The nanobody in this run covered a surface of helices, loops and strands, with both greasy and acidic side chains, on a DUF402 domain-containing protein from Halonatronomonas betaini.

Target (possibly a single domain): MKTGLYKWGDYDFQYNFELIDVFKIVPNGVLCLTSALAYYDLTTYNPWQYEIAIERSKKVTLADYPPIKLVYFSSKQLELGIIEVDIDGHTVRIYDLEKTICDCVRYRNKIGIDIVKEGIKEYLKRKDKDLNKLMKYAEVCRVQKIIKEYLEVLI

Starting nanobody: QVQLQESGGGLVQAGGSLRLSCAASGSISSFHRLDWDRQAPGKQRELVATIKGGFFIRYADSVKGRFTISRDNAKNTVYLQMNSLKPEDTAVYYCNAQSGGRSGDRKEYWGQGTQVTVSS

Folding the sequences together gives this model.
Amino acid sequence: MKTGLYKWGDYDFQYNFELIDVFKIVPNGVLCLTSALAYYDLTTYNPWQYEIAIERSKKVTLADYPPIKLVYFSSKQLELGIIEVDIDGHTVRIYDLEKTICDCVRYRNKIGIDIVKEGIKEYLKRKDKDLNKLMKYAEVCRVQKIIKEYLEVLI
Amino acid sequence: QVQLQESGGGLVQAGGSLRLSCAASGSISSFHRLDWDRQAPGKQRELVATIKGGFFIRYADSVKGRFTISRDNAKNTVYLQMNSLKPEDTAVYYCNAQSGGRSGDRKEYWGQGTQVTVSS
């Protein structure tokens, strides 16, 4: 495992190896929450951990590096909205736009209400937003009322 | 107030390498997005490489495997290492950075650009 982020001359080049290593440690995990917001350019917050969703019953032994924060979802919430994207030539499992918003709303008290409000505001500016999909996912995630409240204030 | 200044451009033969630098007048650790763009004569400006959220790096398909974006927060500098250069890489290269504003607006900063010319 390369840790060149903390070594001379290889500083930022090791980000790509970090993400590979994250999914070696958590192979069935899904990138979520503020890490997914950052990927979609929905936040000005710079997350310092890779937030990875896993099934509630699973156990994973983490290394000291790369910095991973495990987030435990029920099977139903874990499976909803998973997509694969290319990040610097590597396939990464991540939640889509709408599921990312729903998860952030659900975890608003842990990640910060200001981050969630910014995420929704930026999401609404996107041309590829799908509000029907958002509300369908919000029902599954049981955050429909809260999302409606945020939308009424922001719209 | 953040100013961006590119350097490191020039004339290079095909197959050669250049390293572009973008020095910021303030801390780059506060930027959630750092980009290198380029504009060739008569063409639209295009995204070449980006760092989002401090660790999501993406490249245009035309430069994957040849170009590397990086940052040094201690020097407040963004880099673009360009290897195996081709004549079609000839362009003005621009550094771009984005941060959040106090009112929730995003702020965008551009450098003046540096010319890269690749001769065959």
């Amino acid at each position: 495992m390369k840790t060149g982020l903390y070594k001379w001359g290889d500083y930022d080049f090791q980000y790509n190896f970090e993400l590979i290593d994250v999914f070696k440690i958590v192979p069935n995990g899904v990138l979520c929450l503020t890490s997914a917001l950052a990927y979609y350019d929905l936040t000005t917050y710079n997350p310092w951990q890779y937030e990875i969703a896993i099934e509630r019953s699973k156990k994973v032994t983490l290394a000291d590096y790369p910095p991973i924060k495990l987030v435990y979802f029920s099977s139903k919430q874990l499976e909803l909205g998973i997509i694969e994207v290319d990040i610097d030539g590597h396939t990464v499992r991540i939640y889509d736009l709408e599921k990312t918003i729903c998860d952030c709303v659900r975890y608003r008290n842990k990640i910060g209400i200001d981050i969630v409000k910014e995420g929704i505001k930026e999401y609404l500016k996107r041309k590829d937003k799908d509000l029907n999909k958002l509300m369908k996912y919000a029902e599954v995630c049981r955050v429909q009322k809260i999302i409606k409240e945020y939308l009424e204030v922001l719209i | 107030q953040v100013q961006l200044q590119e350097s490191g451009g020039g004339l290079v033969q095909a197959g050669g390498s250049l390293r572009l630098s973008c020095a910021a007048s303030g801390s780059i650790s506060s930027f959630h997005r750092l980009d290198w763009d380029r504009q060739a004569p008569g063409k639209q400006r295009e995204l070449v490489a980006t760092i989002k959220g401090g660790f999501f790096i993406r490249y245009a398909d035309s430069v994957k495997g040849r170009f590397t974006i990086s940052r040094d927060n201690a020097k407040n500098t963004v880099y673009l290492q360009m290897n195996s250069l081709k004549p079609e890489d000839t362009a003005v290269y621009y550094c771009n950075a984005q941060s959040g504003g106090r009112s929730g607006d995003r702020k965008e900063y551009w450098g003046q650009g540096t010319q890269v010319t690749v001769s065959s």

Nothing was measured in a lab: every structure and outcome was computed. Numbering runs sequentially along each chain, without an antibody scheme. Each step mutated the incumbent, the best design so far, and was compared with it.

## Step 1: H32N+F55L

With H32N+F55L, binding was predicted to be poorer. The binder's H32 in CDR1 had packed on target T44, and its F55 in CDR2 on target P47 and Y50. The variant had no reliable pose, so its contacts were unknown, but losing both rings may have cost packing.

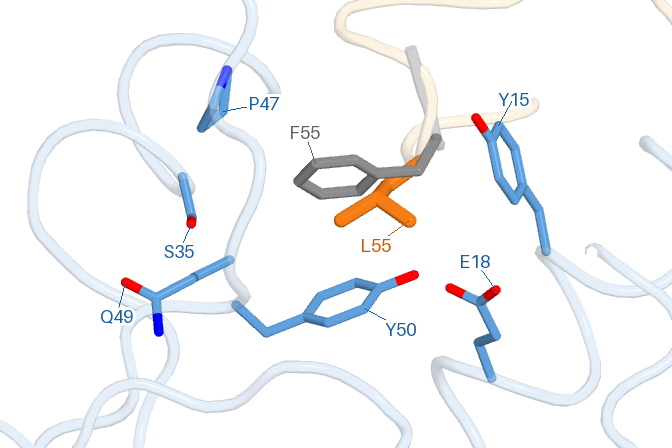
F55L laid onto the earlier pose near target S35, P47 and Y50, with old side chains gray, new ones orange and target residues blue. Dashes in these pictures mark polar contacts in a single prediction; the discussion ignores those that don't recur across predictions.

## Step 2: S29V+G100R

Predicted affinity after S29V+G100R was reduced. S29 had hydrogen-bonded to target N46 through its backbone, which valine retains, while G100 in CDR3 only grazed target T44. Those contacts did not explain the result, and the variant could not be placed confidently.

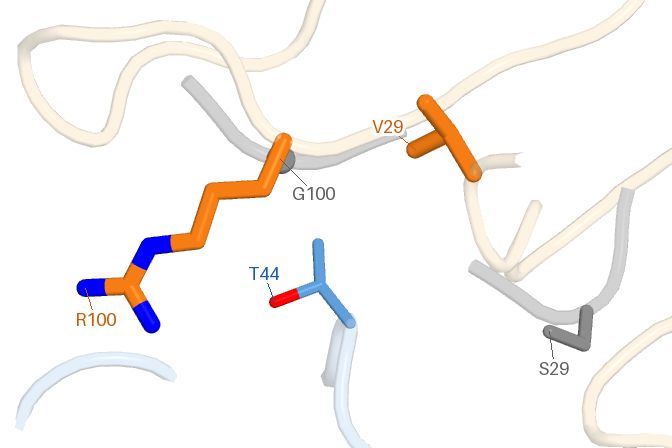
G100R and S29V laid onto the earlier pose, with target T44.

## Step 3: H32Y+F56I

The H32Y+F56I variant's engagement with the target likely faded. H32 had rested on target T44, and F56 in CDR2 on target L31, S35, A38 and Y39. Both replacements can pack, and without a dependable pose the cause stayed unclear.

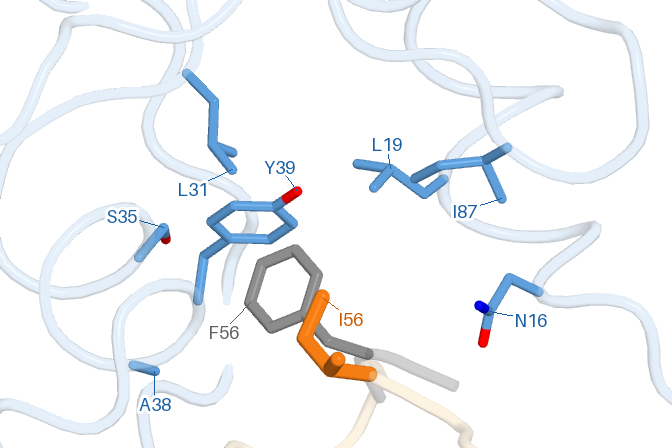
F56I with target L31, S35, A38, Y39 and I87.

## Step 4: G54S+F55D+F56E

G54S+F55D+F56E was a predicted setback, with no trustworthy pose. G54 had brushed target N46, while the two phenylalanines covered a largely nonpolar patch including target Y39, P47 and Y50. Burying carboxylates there would probably be costly, since they must shed water.

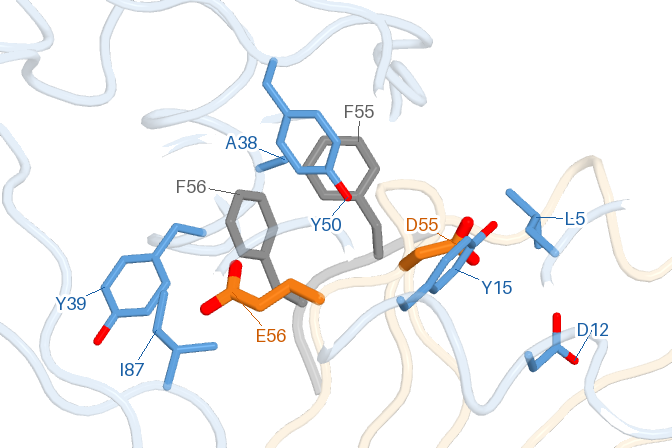
F56E and F55D laid onto the earlier pose near target A38, Y39 and Y50.

## Step 5: F31P+G54D+G100L

The F31P+G54D+G100L form was modelled as worse than the incumbent, and its placement was uncertain. F31's backbone had hydrogen-bonded to target N46, and the glycines lightly touched target N46 and T44. Proline lacks an amide hydrogen and restricts the backbone, so it may have disturbed CDR1.

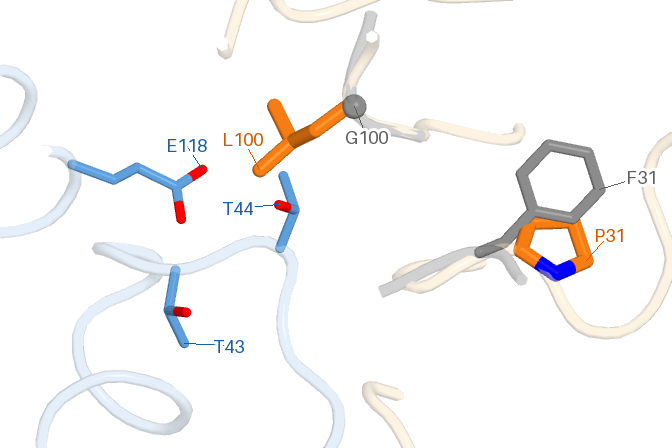
G100L and F31P laid onto the earlier pose near target T43, T44 and E118.

## Step 6: F31N+H32Y+R33H

With F31N+H32Y+R33H, poorer binding was expected. These CDR1 positions had supplied a backbone hydrogen bond to target N46, packing on T44 and a salt bridge to D41, respectively. No clear pose emerged, but histidine, shorter than arginine and usually neutral, would be unlikely to keep that bridge.

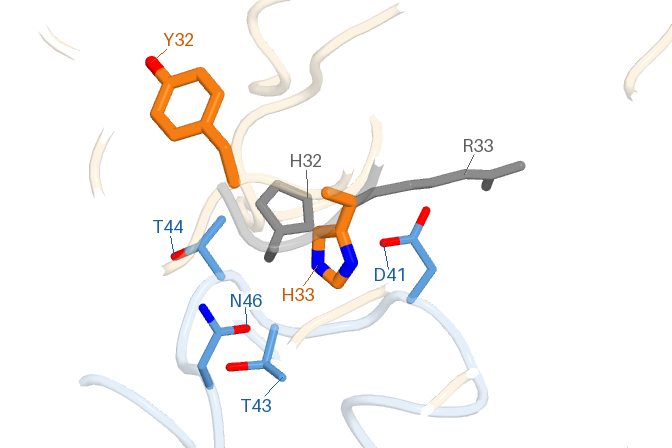
R33H and H32Y laid onto the earlier pose near target D41, T44 and N46.

## Step 7: H32N+R106L

Computed affinity fell after H32N+R106L, and the pose was unresolved. R106 in CDR3 had formed salt bridges with target D41 and E122 and hydrogen-bonded to the D41 backbone. Leucine can do neither, though changing H32's contact with target T44 may also have mattered.

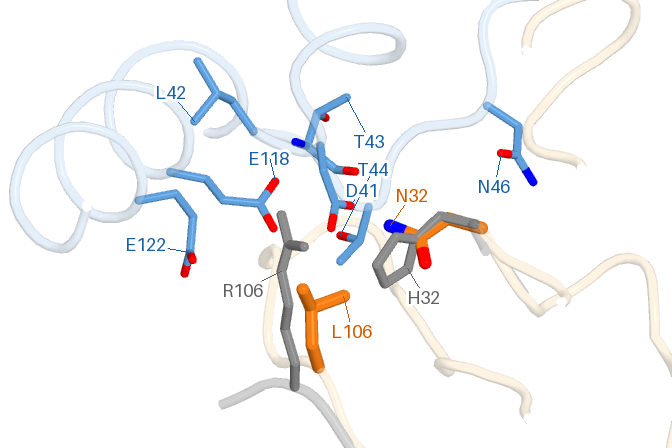
R106L and H32N laid onto the earlier pose near target D41, T44 and E122.

## Step 8: F56Y+Y59F

Engagement likely weakened with F56Y+Y59F. One hydroxyl was added at binder position 56, which had packed on target L31, S35, A38 and Y39, and one removed at 59, which skimmed target D88. The former may have suited its greasy surroundings poorly, but no firm pose supported this.

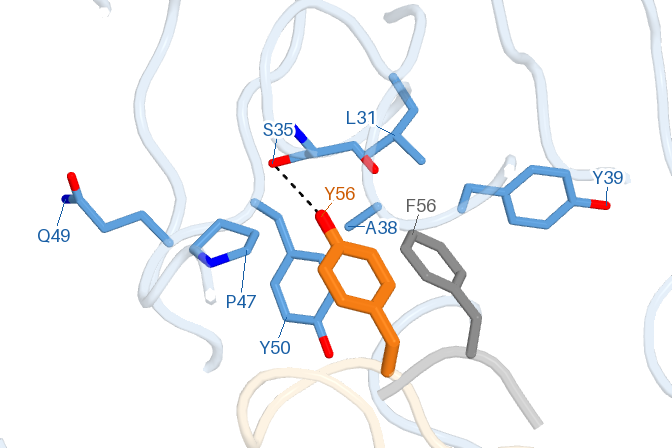
F56Y with target L31, S35, A38 and Y39.

## Step 9: F55M+F56N+G100S

F55M+F56N+G100S amounted to a computed setback, without a credible pose. Flexible methionine replaced the ring on target P47 and Y50, and polar asparagine the ring on target L31 and Y39, plausibly weakening hydrophobic packing. G100 had hardly met the target.

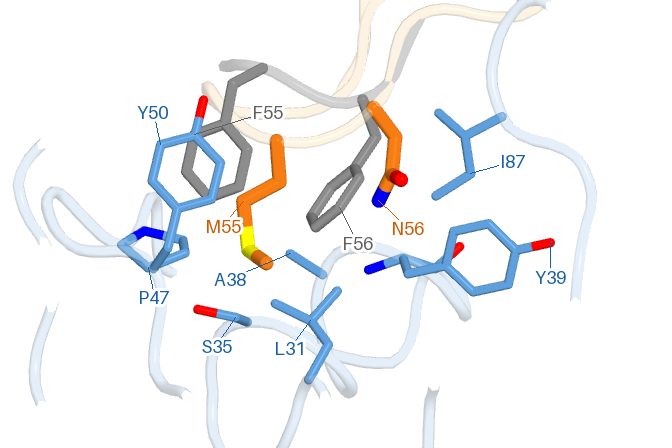
F55M and F56N laid onto the earlier pose near target L31, Y39, P47 and Y50.

## Step 10: F56L+Y59N+G100N

The F56L+Y59N+G100N form was predicted to trail the incumbent. Leucine kept position 56 hydrophobic, and the other two positions had only glanced off target D88 and T44. With the pose in doubt, the contacts offered no clear explanation.

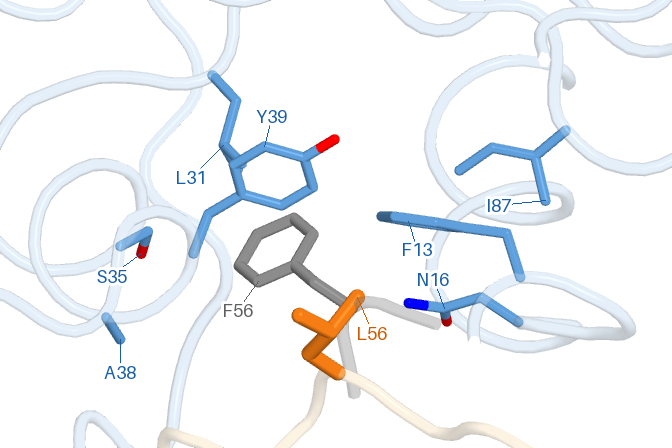
F56L with target L31, S35, A38 and Y39.

## Step 11: Y59D+R106L

With Y59D+R106L, binding was likely poorer, and no convincing pose formed. The pair removed the cation bridging target D41 and E122 and put an anion near target D88. Either could be unfavorable against so acidic a surface.

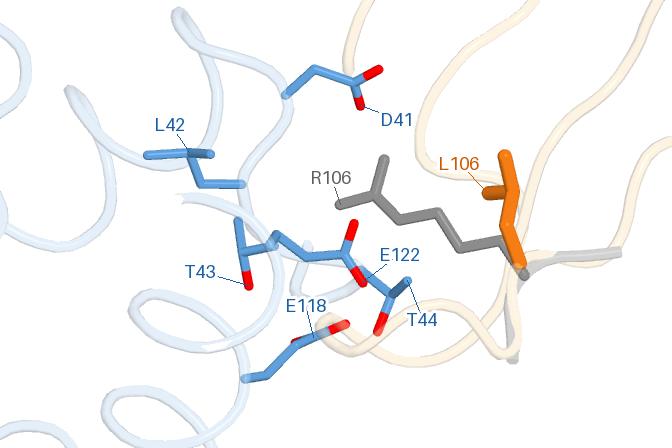
R106L laid onto the earlier pose near target D41, E118 and E122.

## Step 12: H32Y+F56I+R58I

Predicted affinity after H32Y+F56I+R58I was greatly improved, and the pose shifted. Y32 packed on target T44, as histidine had. I56 kept target Y39, gave up L31, S35 and A38, and reached I87. In CDR2, R58 had made no steady contact, whereas I58 packed on target Y39.

Elsewhere, binder K52 gained packing on target Y39 and a salt bridge to D41, and binder F55 reached target S35. Binder R106 lost its hydrogen bond and salt bridge to D41.

This variant differed from step 3 only by R58I, so that mutation made the difference in this background, probably by helping to surround target Y39 with nonpolar side chains. Whether it would help alone was untested. All three mutations were carried forward in the new incumbent.

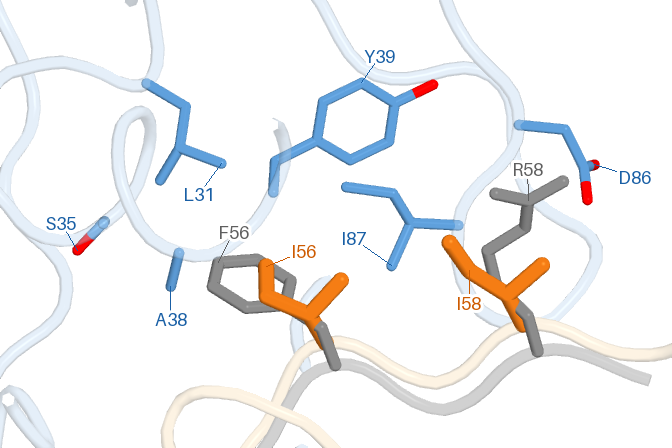
F56I and R58I with target L31, S35, A38, Y39, D86 and I87.

## Step 13: F55V+G101E

The F55V+G101E variant's predicted engagement faded sharply, leaving no reliable pose. F55 had by now packed on target F17, L31, S35, P47 and Y50, a span valine probably could not cover. G101E also added negative charge to CDR3, where glycine had just grazed target T44.

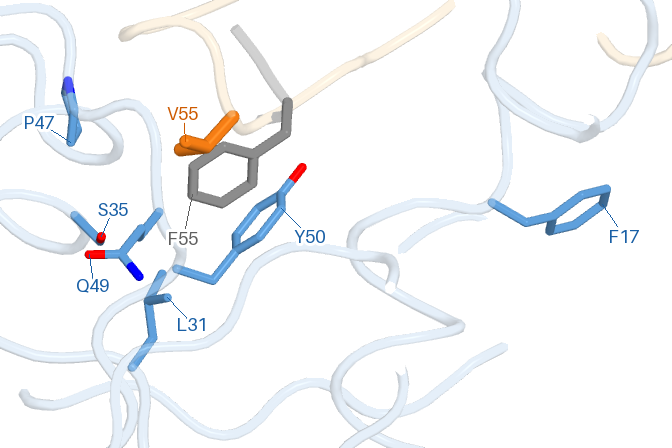
F55V with target F17, L31, S35, P47 and Y50.

## Step 14: Y32T+F55Y+G100F

Y32T+F55Y+G100F was a large predicted setback, and could not be positioned with confidence. It removed the ring on target T44, added bulk at G100 near that same residue, and put a hydroxyl into F55's mostly nonpolar site. Any of these could have been responsible.

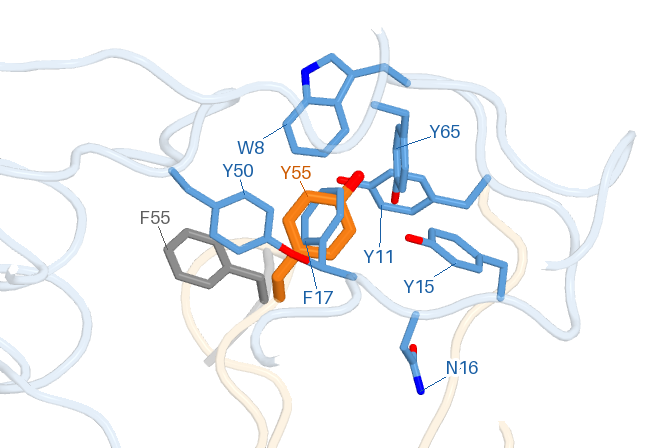
F55Y laid onto the earlier pose near target Y15, F17 and Y50.

## Step 15: Y59W+G100S+G101A

The Y59W+G100S+G101A form was modelled as far worse than the incumbent, with an uncertain pose. The original residues' faint contacts with target D88 and T44 did not explain this. Perhaps CDR3 needed its flexible glycines, or tryptophan was too bulky.

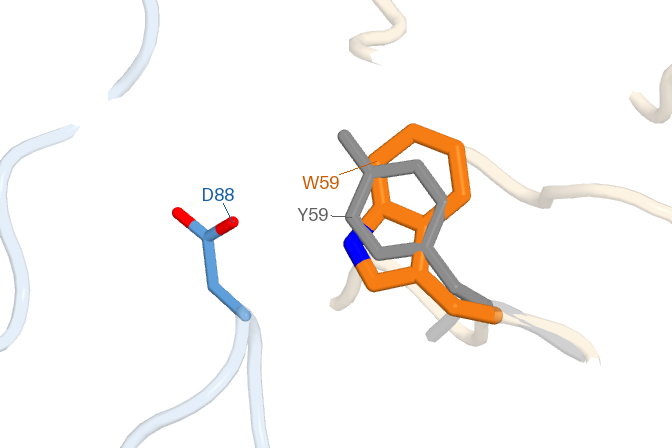
Y59W laid onto the earlier pose beside target D88.

## Step 16: G54N+Q98R

With G54N+Q98R, binding was predicted to be better. G54 had scarcely reached target N46, but N54 packed on it and hydrogen-bonded to the backbone of target P47. Position 98 in CDR3 made no steady contact before or after, and binder S29 lost its backbone bond to N46.

Asparagine's amide suits an exposed loop backbone and may explain the gain, although the two mutations were never separated. Both were kept.

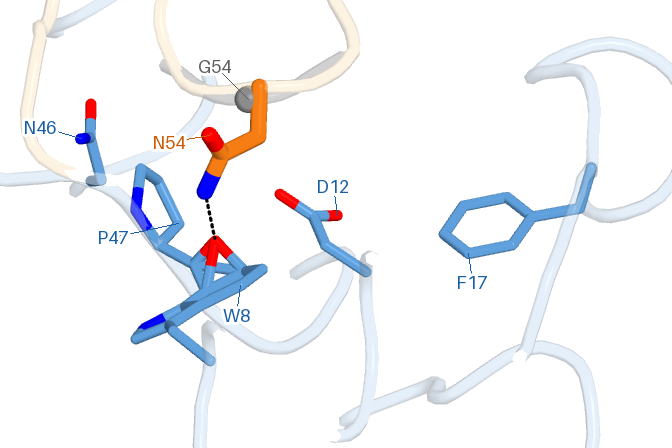
G54N with target N46 and P47.

That variant was the best overall, predicted to bind far better than the start through a confidently modelled interface. It carried H32Y+G54N+F56I+R58I+Q98R.

Final nanobody: QVQLQESGGGLVQAGGSLRLSCAASGSISSFYRLDWDRQAPGKQRELVATIKGNFIIIYADSVKGRFTISRDNAKNTVYLQMNSLKPEDTAVYYCNARSGGRSGDRKEYWGQGTQVTVSS

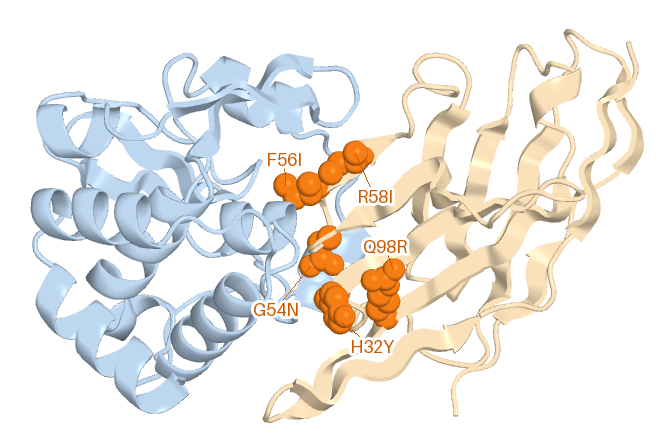
The final complex, with the target pale blue, the binder pale orange and mutated side chains as orange spheres.

The predictions favor a hydrophobic CDR2: isoleucines at binder positions 56 and 58 against target Y39, and phenylalanine at 55 against target S35, P47, Q49 and Y50. Binder I57 also pairs backbones with target D88. Along the target's T44 to P47 loop, they favor Y32 for packing, N54 for hydrogen bonding, and a CDR1 backbone at 30 and 31 that can bond to N46.

They also favor cations facing the target's acids: binder R33 and K52 at D41, framework K64 at D86, and R106 at E118 and E122.

They argue against charged or polar replacements at binder positions 55 and 56, removing those cations, and replacing the glycines at 100 and 101. Every variant that did so carried other mutations too, so these cautions remain inferences.